Design review of a minibinder against a Eubacteriales protein

The target is the mannosyl-glycoprotein endo-beta-N-acetylglucosamidase-like domain-containing protein from Eubacteriales.

Target sequence: METDKPEPAEGIYTPSVQEMIVRACREHDIEPDIPLAIARLETGNFTSAAFTECNNVGGMSVDEVPITYDSLEDGVDAFVGNLARNYFGKGYDDVEKISKKYCPVNAEAWAEAVQELMREENEL

Starting binder sequence: DEEIEKYAEREFERIRKRLEKKFPNAEIKGMWVIDEDDPNIIWYFFAIFKDGKWYPKRFLSIV

Predicted starting complex, target first:
């Protein structure tokens, strides 16, 4: 119910990283289940230094420096955009296919970890 | 070409040694590949095993 409203409280609603990932996936027309699980894996459930200090969701570095984004939203957009363009958009659209390009050095274990995180997410 | 591959091998070894110093008691596996679309992009993939867990790392160079 909308009425004459007071001035809004100081502050801006800040979506969770999960909400940001879902919104970015929607913008790219991809399902968020795999991207959410990858982000959890690559950040150690959002505890890694690259995530907390650099807004880096995908664990990517250029010249050994974690890519630093100006905001978490920018980091999420880059992470999801990369998945959309270079994975889903090129037919790497399931966890096994993605693992062979995303983590070829240990693809089977990576894929199992992603799938386990996806199963945990569906149980909630 | 061979020049890019020599660069990739040298950079891969340099990164691996730095990771070994940063994680001295960890087992580290790694590999490098040239990007499938842009031959000026080199990817370096690592897996760091410590404390019964493992952590992926990935780097790139633009040459």
């Amino acid at each position: 119910m909308e009425t004459d409203k007071p001035e809004p409280a100081e502050g801006i609603y800040t979506p969770s990283v999960q909400e940001m990932i879902v919104r970015a996936c929607r913008e790219h027309d991809i399902e968020p289940d795999i991207p959410l699980a990858i982000a959890r894996l690559e950040t150690g459930n959002f505890t890694s230094a690259a995530f907390t200090e650099c807004n880096n969701v995908g664990g990517m570095s250029v010249d050994e420096v974690p890519i630093t984004y100006d905001s978490l939203e920018d980091g999420v957009d880059a992470f999801v955009g990369n998945l959309a363009r270079n994975y889903f958009g090129k037919g790497y659209d399931d966890v096994e296919k993605i693992s062979k390009k995303y983590c070829p050095v240990n693809a089977e274990a990576w894929a199992e970890a992603v799938q386990e995180l996806m199963r945990e997410e569906n149980e909630l | 070409d061979e020049e890019i591959e020599k660069y990739a091998e040298r950079e891969f070894e340099r990164i691996r040694k730095r990771l070994e110093k940063k994680f001295p008691n960890a087992e580290i596996k790694g590999m490098w590949v040239i990007d499938e679309d842009d031959p000026n992009i080199i990817w370096y993939f690592f897996a760091i095993f410590k404390d019964g867990k493992w952590y992926p790392k990935r780097f790139l160079s633009i040459v």

All structures and binding outcomes described here are computed predictions, not measurements.

The starting binder serves as parent until a design betters it. The first mutation is F to W at position 45, on strand 2, where F45 rests against target Y102, P104 and V105. When it is applied, contact with the target should weaken. The variant has no reliable modelled pose, so it is only an inference that the larger ring fits this patch poorly.

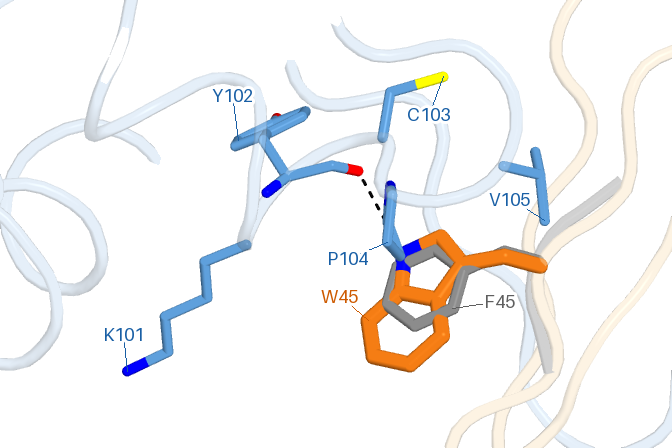
F to W at position 45, with the old side chain in gray, the new one in orange, and target residues including Y102, P104 and V105 in blue. Dashes in these pictures mark polar contacts in a single prediction; only those that persist from model to model count as bonds in the text.

On strand 3, binder L60 lies against target M60 and V62, while its backbone hydrogen bonds to the backbones of target S61 and D63. For L to Y at position 60, the predicted verdict is an impaired binder. Its placement is uncertain, but a bulky ring with a polar tip may suit these nonpolar neighbours less than leucine does.

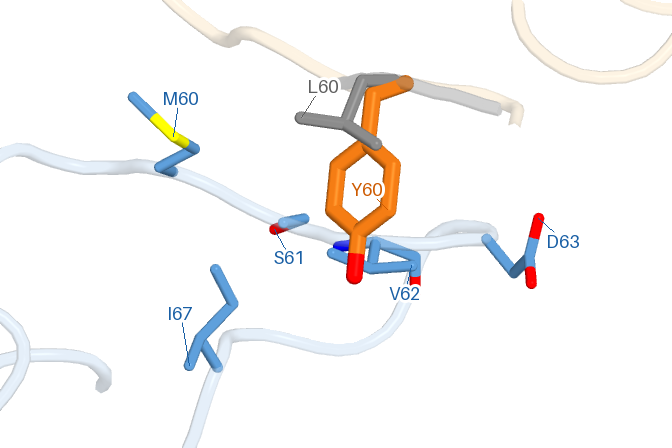
L to Y at position 60, laid onto the parent's pose beside target M60, S61, V62 and D63.

Binder R58, also on strand 3, forms a salt bridge with target E42, hydrogen bonds to the target backbone at G58, S61 and Y102, and leans on Y102. For R to M at position 58, predicted binding is much lower. No dependable pose emerges. Methionine has neither the charge nor the side-chain hydrogen bond donors, which probably explains the loss.

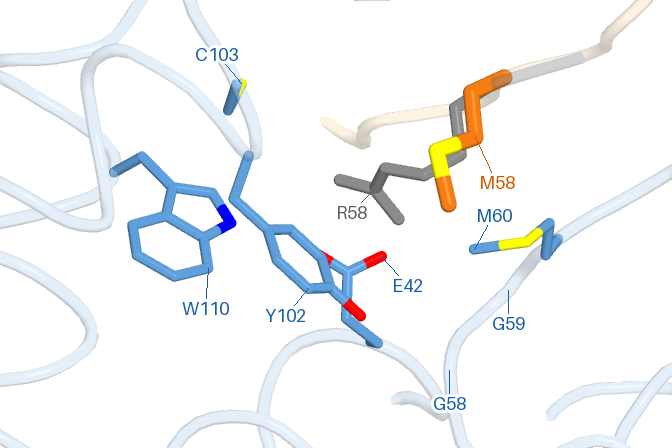
R to M at position 58, laid onto the parent's pose near target E42, G58 and Y102.

The next mutation, F to V at position 45, removes the ring that meets target Y102, P104 and V105. Once it is made, the binder is expected to grip far more loosely than the parent. The new contacts are unresolved, though valine is plausibly too short to cover the patch.

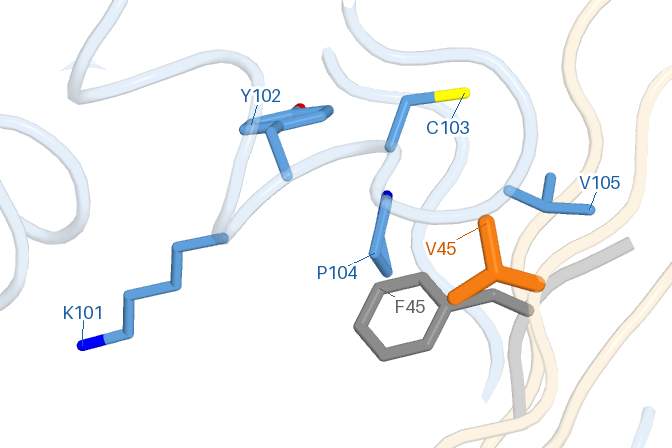
F to V at position 45, with target Y102, P104 and V105.

R to H at position 58 replaces the side chain that reaches target E42, G58 and Y102. Under this mutation, predicted affinity moves downward. The binder cannot be placed with confidence. Histidine can hydrogen bond, but it is shorter and mostly uncharged, so it likely does only part of arginine's job.

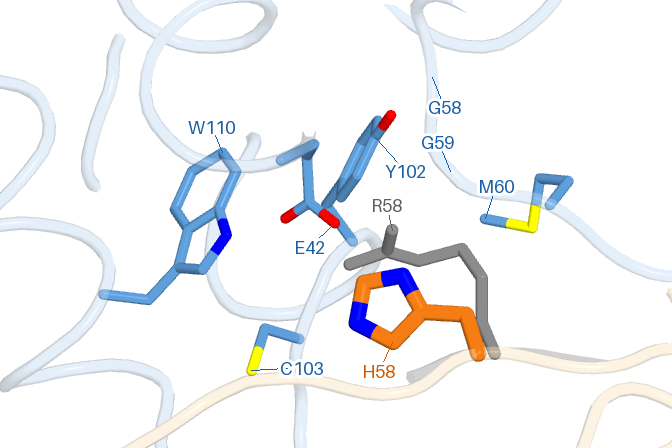
R to H at position 58, with target E42, G58 and Y102.

Binder P56, on strand 3, only grazes target E42, C103 and W110. When P to L at position 56 is applied, contact with the target should weaken greatly. There is no trustworthy pose, and proline's faint contacts do not explain so large a loss.

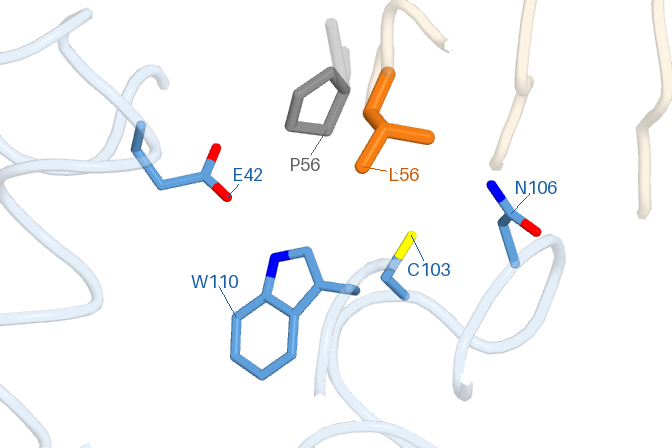
P to L at position 56, near target E42, C103 and W110.

F to L at position 45 puts an aliphatic side chain where the ring meets target Y102, P104 and V105. The computed verdict is a severely impaired binder, with no settled pose. Hydrophobicity alone seems insufficient here, and the size and flat shape of phenylalanine probably both matter.

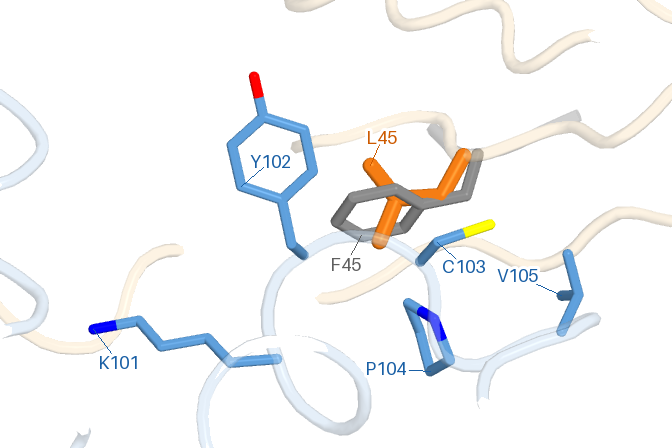
F to L at position 45, beside target Y102, P104 and V105.

P to F at position 56 again replaces the proline that skims target E42, C103 and W110. For this mutation, predicted binding is higher. F56 packs against target L41, C103, A109 and W110, apparently filling a hydrophobic pocket that proline leaves open. That seems to outweigh binder W54 losing target C103 and W110, and binder R58 losing its hydrogen bond to target G58. This design becomes the parent.

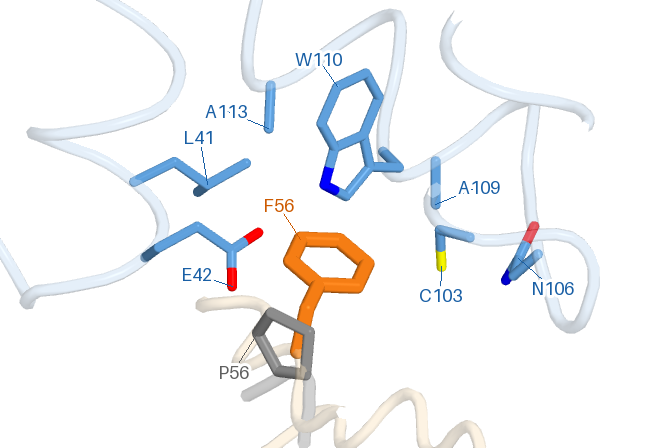
P to F at position 56, among target L41, C103, A109 and W110.

With F56 in place, the next design repeats F to W at position 45, changing the ring on target Y102, P104 and V105. The binder is expected to hold the target much more loosely than its parent. W45 keeps target P104 and V105 but trades packing on Y102 for a hydrogen bond to its backbone, and binder D37 loses its salt bridge to target K90. The new bond apparently cannot repay these losses.

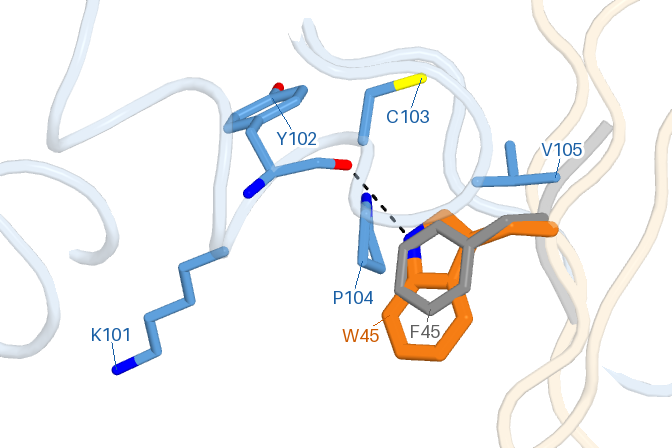
F to W at position 45, with target residues K101 through V105.

L to Y at position 60 also returns on this parent, replacing the leucine against target M60 and V62. Modelled affinity moves downward. Y60 keeps the same packing partners and backbone hydrogen bonds, and binder R58 gains contact with target M60, so the contacts do not account for the decline.

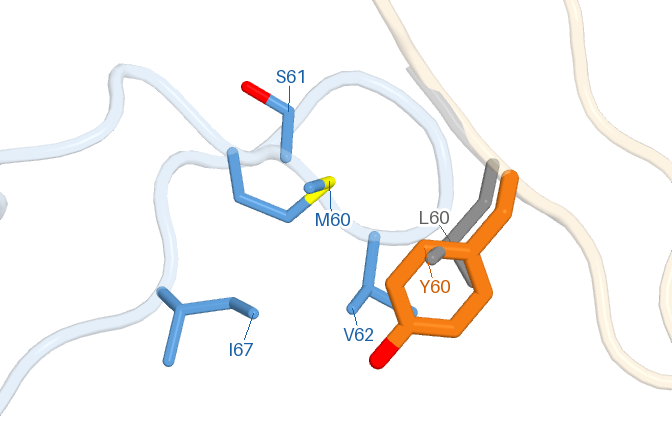
L to Y at position 60, beside target M60, S61 and V62.

Binder K29, on strand 1, just brushes target V105 and N106. When K to R at position 29 is applied, contact with the target should strengthen. R29 keeps the positive charge and touches the same residues just as lightly, leaving the gain unexplained. The new parent carries R29 and F56.

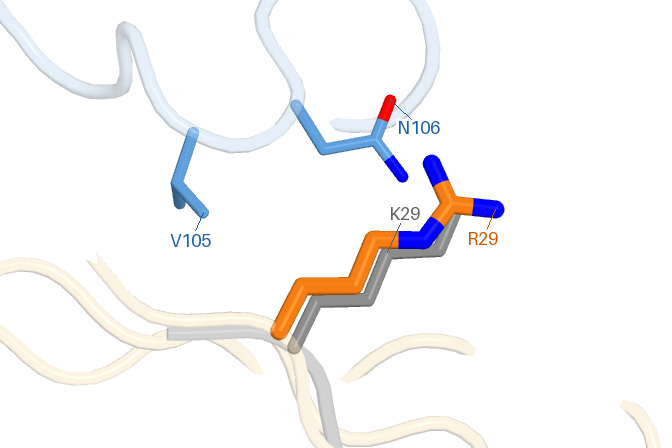
K to R at position 29, near target V105 and N106.

Next comes L to M at position 60, where leucine sits against target M60 and V62. The predicted verdict is a roughly equivalent binder. The new methionine preserves both the packing and the backbone pairing, probably because it is nonpolar, flexible and close to leucine in size. The parent keeps L60.

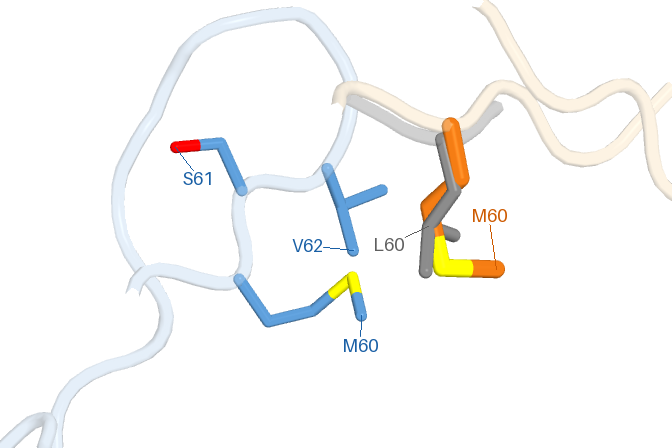
L to M at binder position 60, with target M60, S61 and V62.

F to W at position 45 is now made alongside R29 and F56, again altering the contact with target Y102, P104 and V105. Computed binding is far lower, and no convincing pose is found. Tryptophan loses on each parent so far, which suggests a local problem of fit.

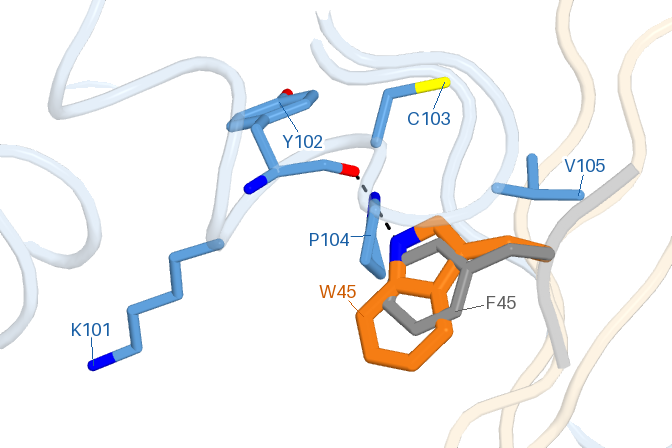
F to W at position 45, shown against target Y102, P104 and V105.

One design combines F to W at position 45 with L to Y at position 60. The old phenylalanine touches target Y102, P104 and V105, and the old leucine touches target M60 and V62. Once both are replaced, the binder is predicted to grip far more loosely than the parent. Its pose is undetermined, and neither mutation appears to rescue the other.

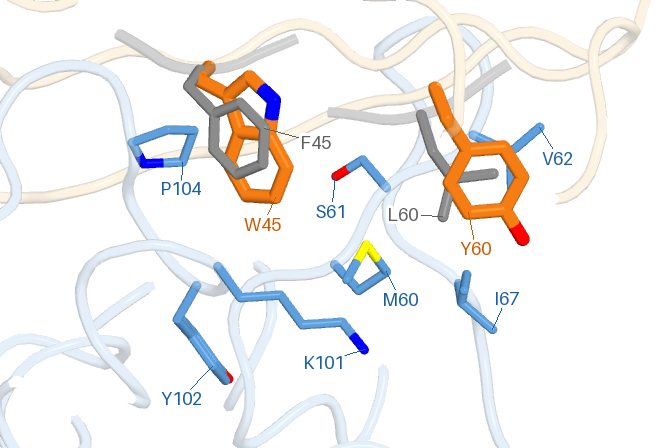
L to Y at position 60 and F to W at position 45, with target M60, V62, Y102 and P104.

L to Y at position 60 is then made alone on the same parent, at the contact with target M60 and V62. Expected affinity moves sharply downward, and the binder has no clear placement. Tyrosine is thus costly even with F45 intact, perhaps because its rigid ring is awkward beside the paired backbones.

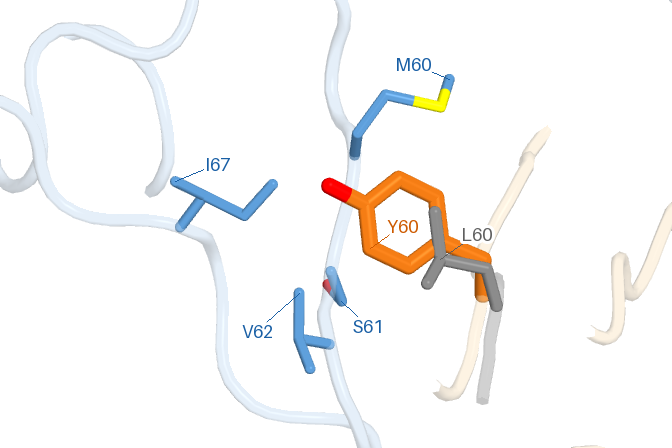
L to Y at position 60, near target M60, V62 and I67.

Another design pairs R to Y at position 29 with L to I at position 60. R29 lightly touches target V105 and N106, while L60 rests on target M60 and V62. When both mutations are applied, contact with the target should weaken. Y29 grazes only V105, and I60 keeps leucine's contacts. Binder R18 gains packing on target E64, and binder R58 regains a salt bridge to target E42 and a hydrogen bond to the backbone of target Y102. These contacts do not explain the loss, and neither mutation can be singled out.

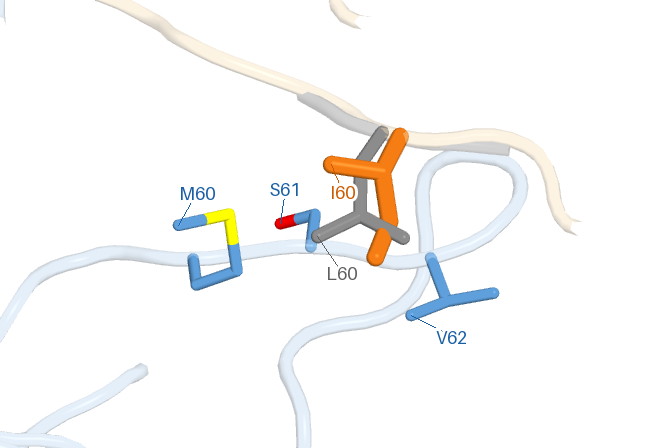
L to I at position 60, with target M60, S61 and V62.

Binder F56 sits among target L41, C103, A109 and W110. For F to L at position 56, the modelled verdict is a greatly impaired binder, without a reliable pose. Leucine may fill the pocket less well than a ring, but it also fares worse than the smaller proline, so size cannot be the whole explanation.

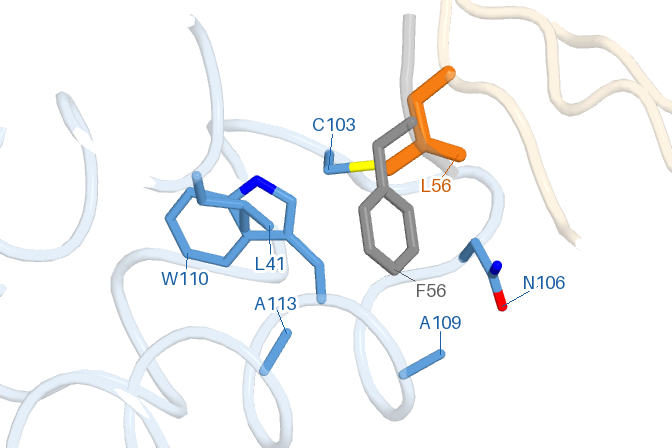
F to L at position 56, among target L41, C103, A109 and W110.

Binder W54, on strand 3, rests on target A109 in this parent. For W to R at position 54, predicted binding is much lower. The new contacts are unknown, but a flexible, charged side chain is probably a poor substitute for a broad ring over this nonpolar spot.

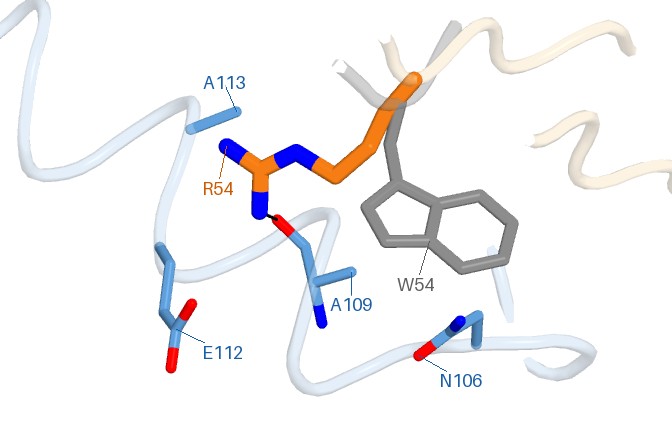
W to R at position 54, near target N106, A109, E112 and A113.

L to H at position 19, in helix 1, comes together with V to L at position 33, on strand 1. Neither old residue has a consistent contact with the target. Once both mutations are made, the binder is expected to grip far more tightly than the parent. H19 still makes no lasting contact, L33 just reaches target P104, and binder E11 no longer sits close to the like-charged target E64. A small shift that eases this repulsion may contribute, but the gain cannot be assigned to either mutation alone. Both are kept.

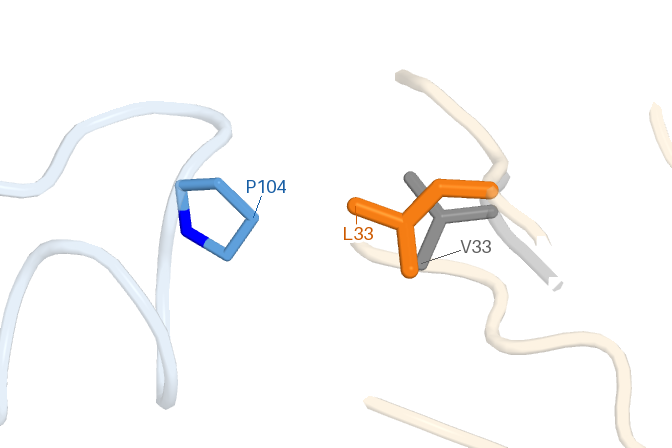
V to L at position 33, beside target P104.

This design is the best overall, and it is predicted to bind far better than the start, with a confidently modelled interface. It carries L to H at position 19, K to R at position 29, V to L at position 33 and P to F at position 56.

Final binder sequence: DEEIEKYAEREFERIRKRHEKKFPNAEIRGMWLIDEDDPNIIWYFFAIFKDGKWYFKRFLSIV

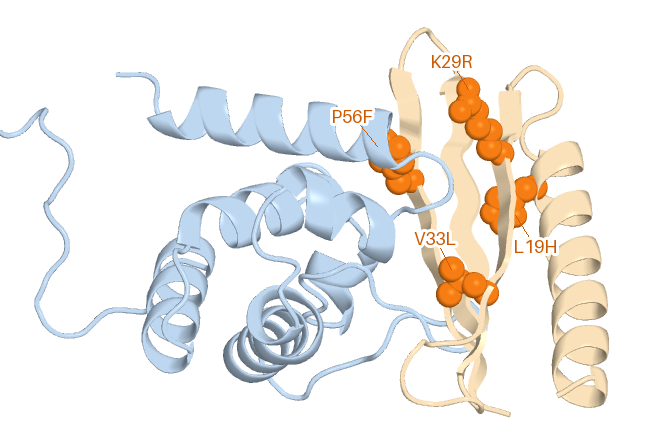
The whole final complex, with the target in pale blue, the binder in pale orange and the side chains that differ from the start as orange spheres.

For this target, the predictions favor a binder sheet that presents well-fitted aromatic rings: F45 on target Y102, P104 and V105, F56 among target L41, C103, A109 and W110, and W54 on target A109. They favor a long, charged arginine at position 58, which in the final model packs on target Y102 and hydrogen bonds to target Y87 and Y102. Position 60 suits leucine or methionine, with its backbone paired to target S61 and D63. R29 and the combination of H19 with L33 are also favored, despite little direct contact.

Around this core, binder M31 covers target P104 and V105, and binder W43 meets target M60. Binder R14 and R18 form salt bridges with target E64, binder E36 with target K90 and K101, and binder D37 with target K90, although no mutation tests these positions. The predictions argue against tryptophan, leucine or valine at position 45, arginine at 54, leucine at 56, methionine or histidine at 58, and tyrosine at 60.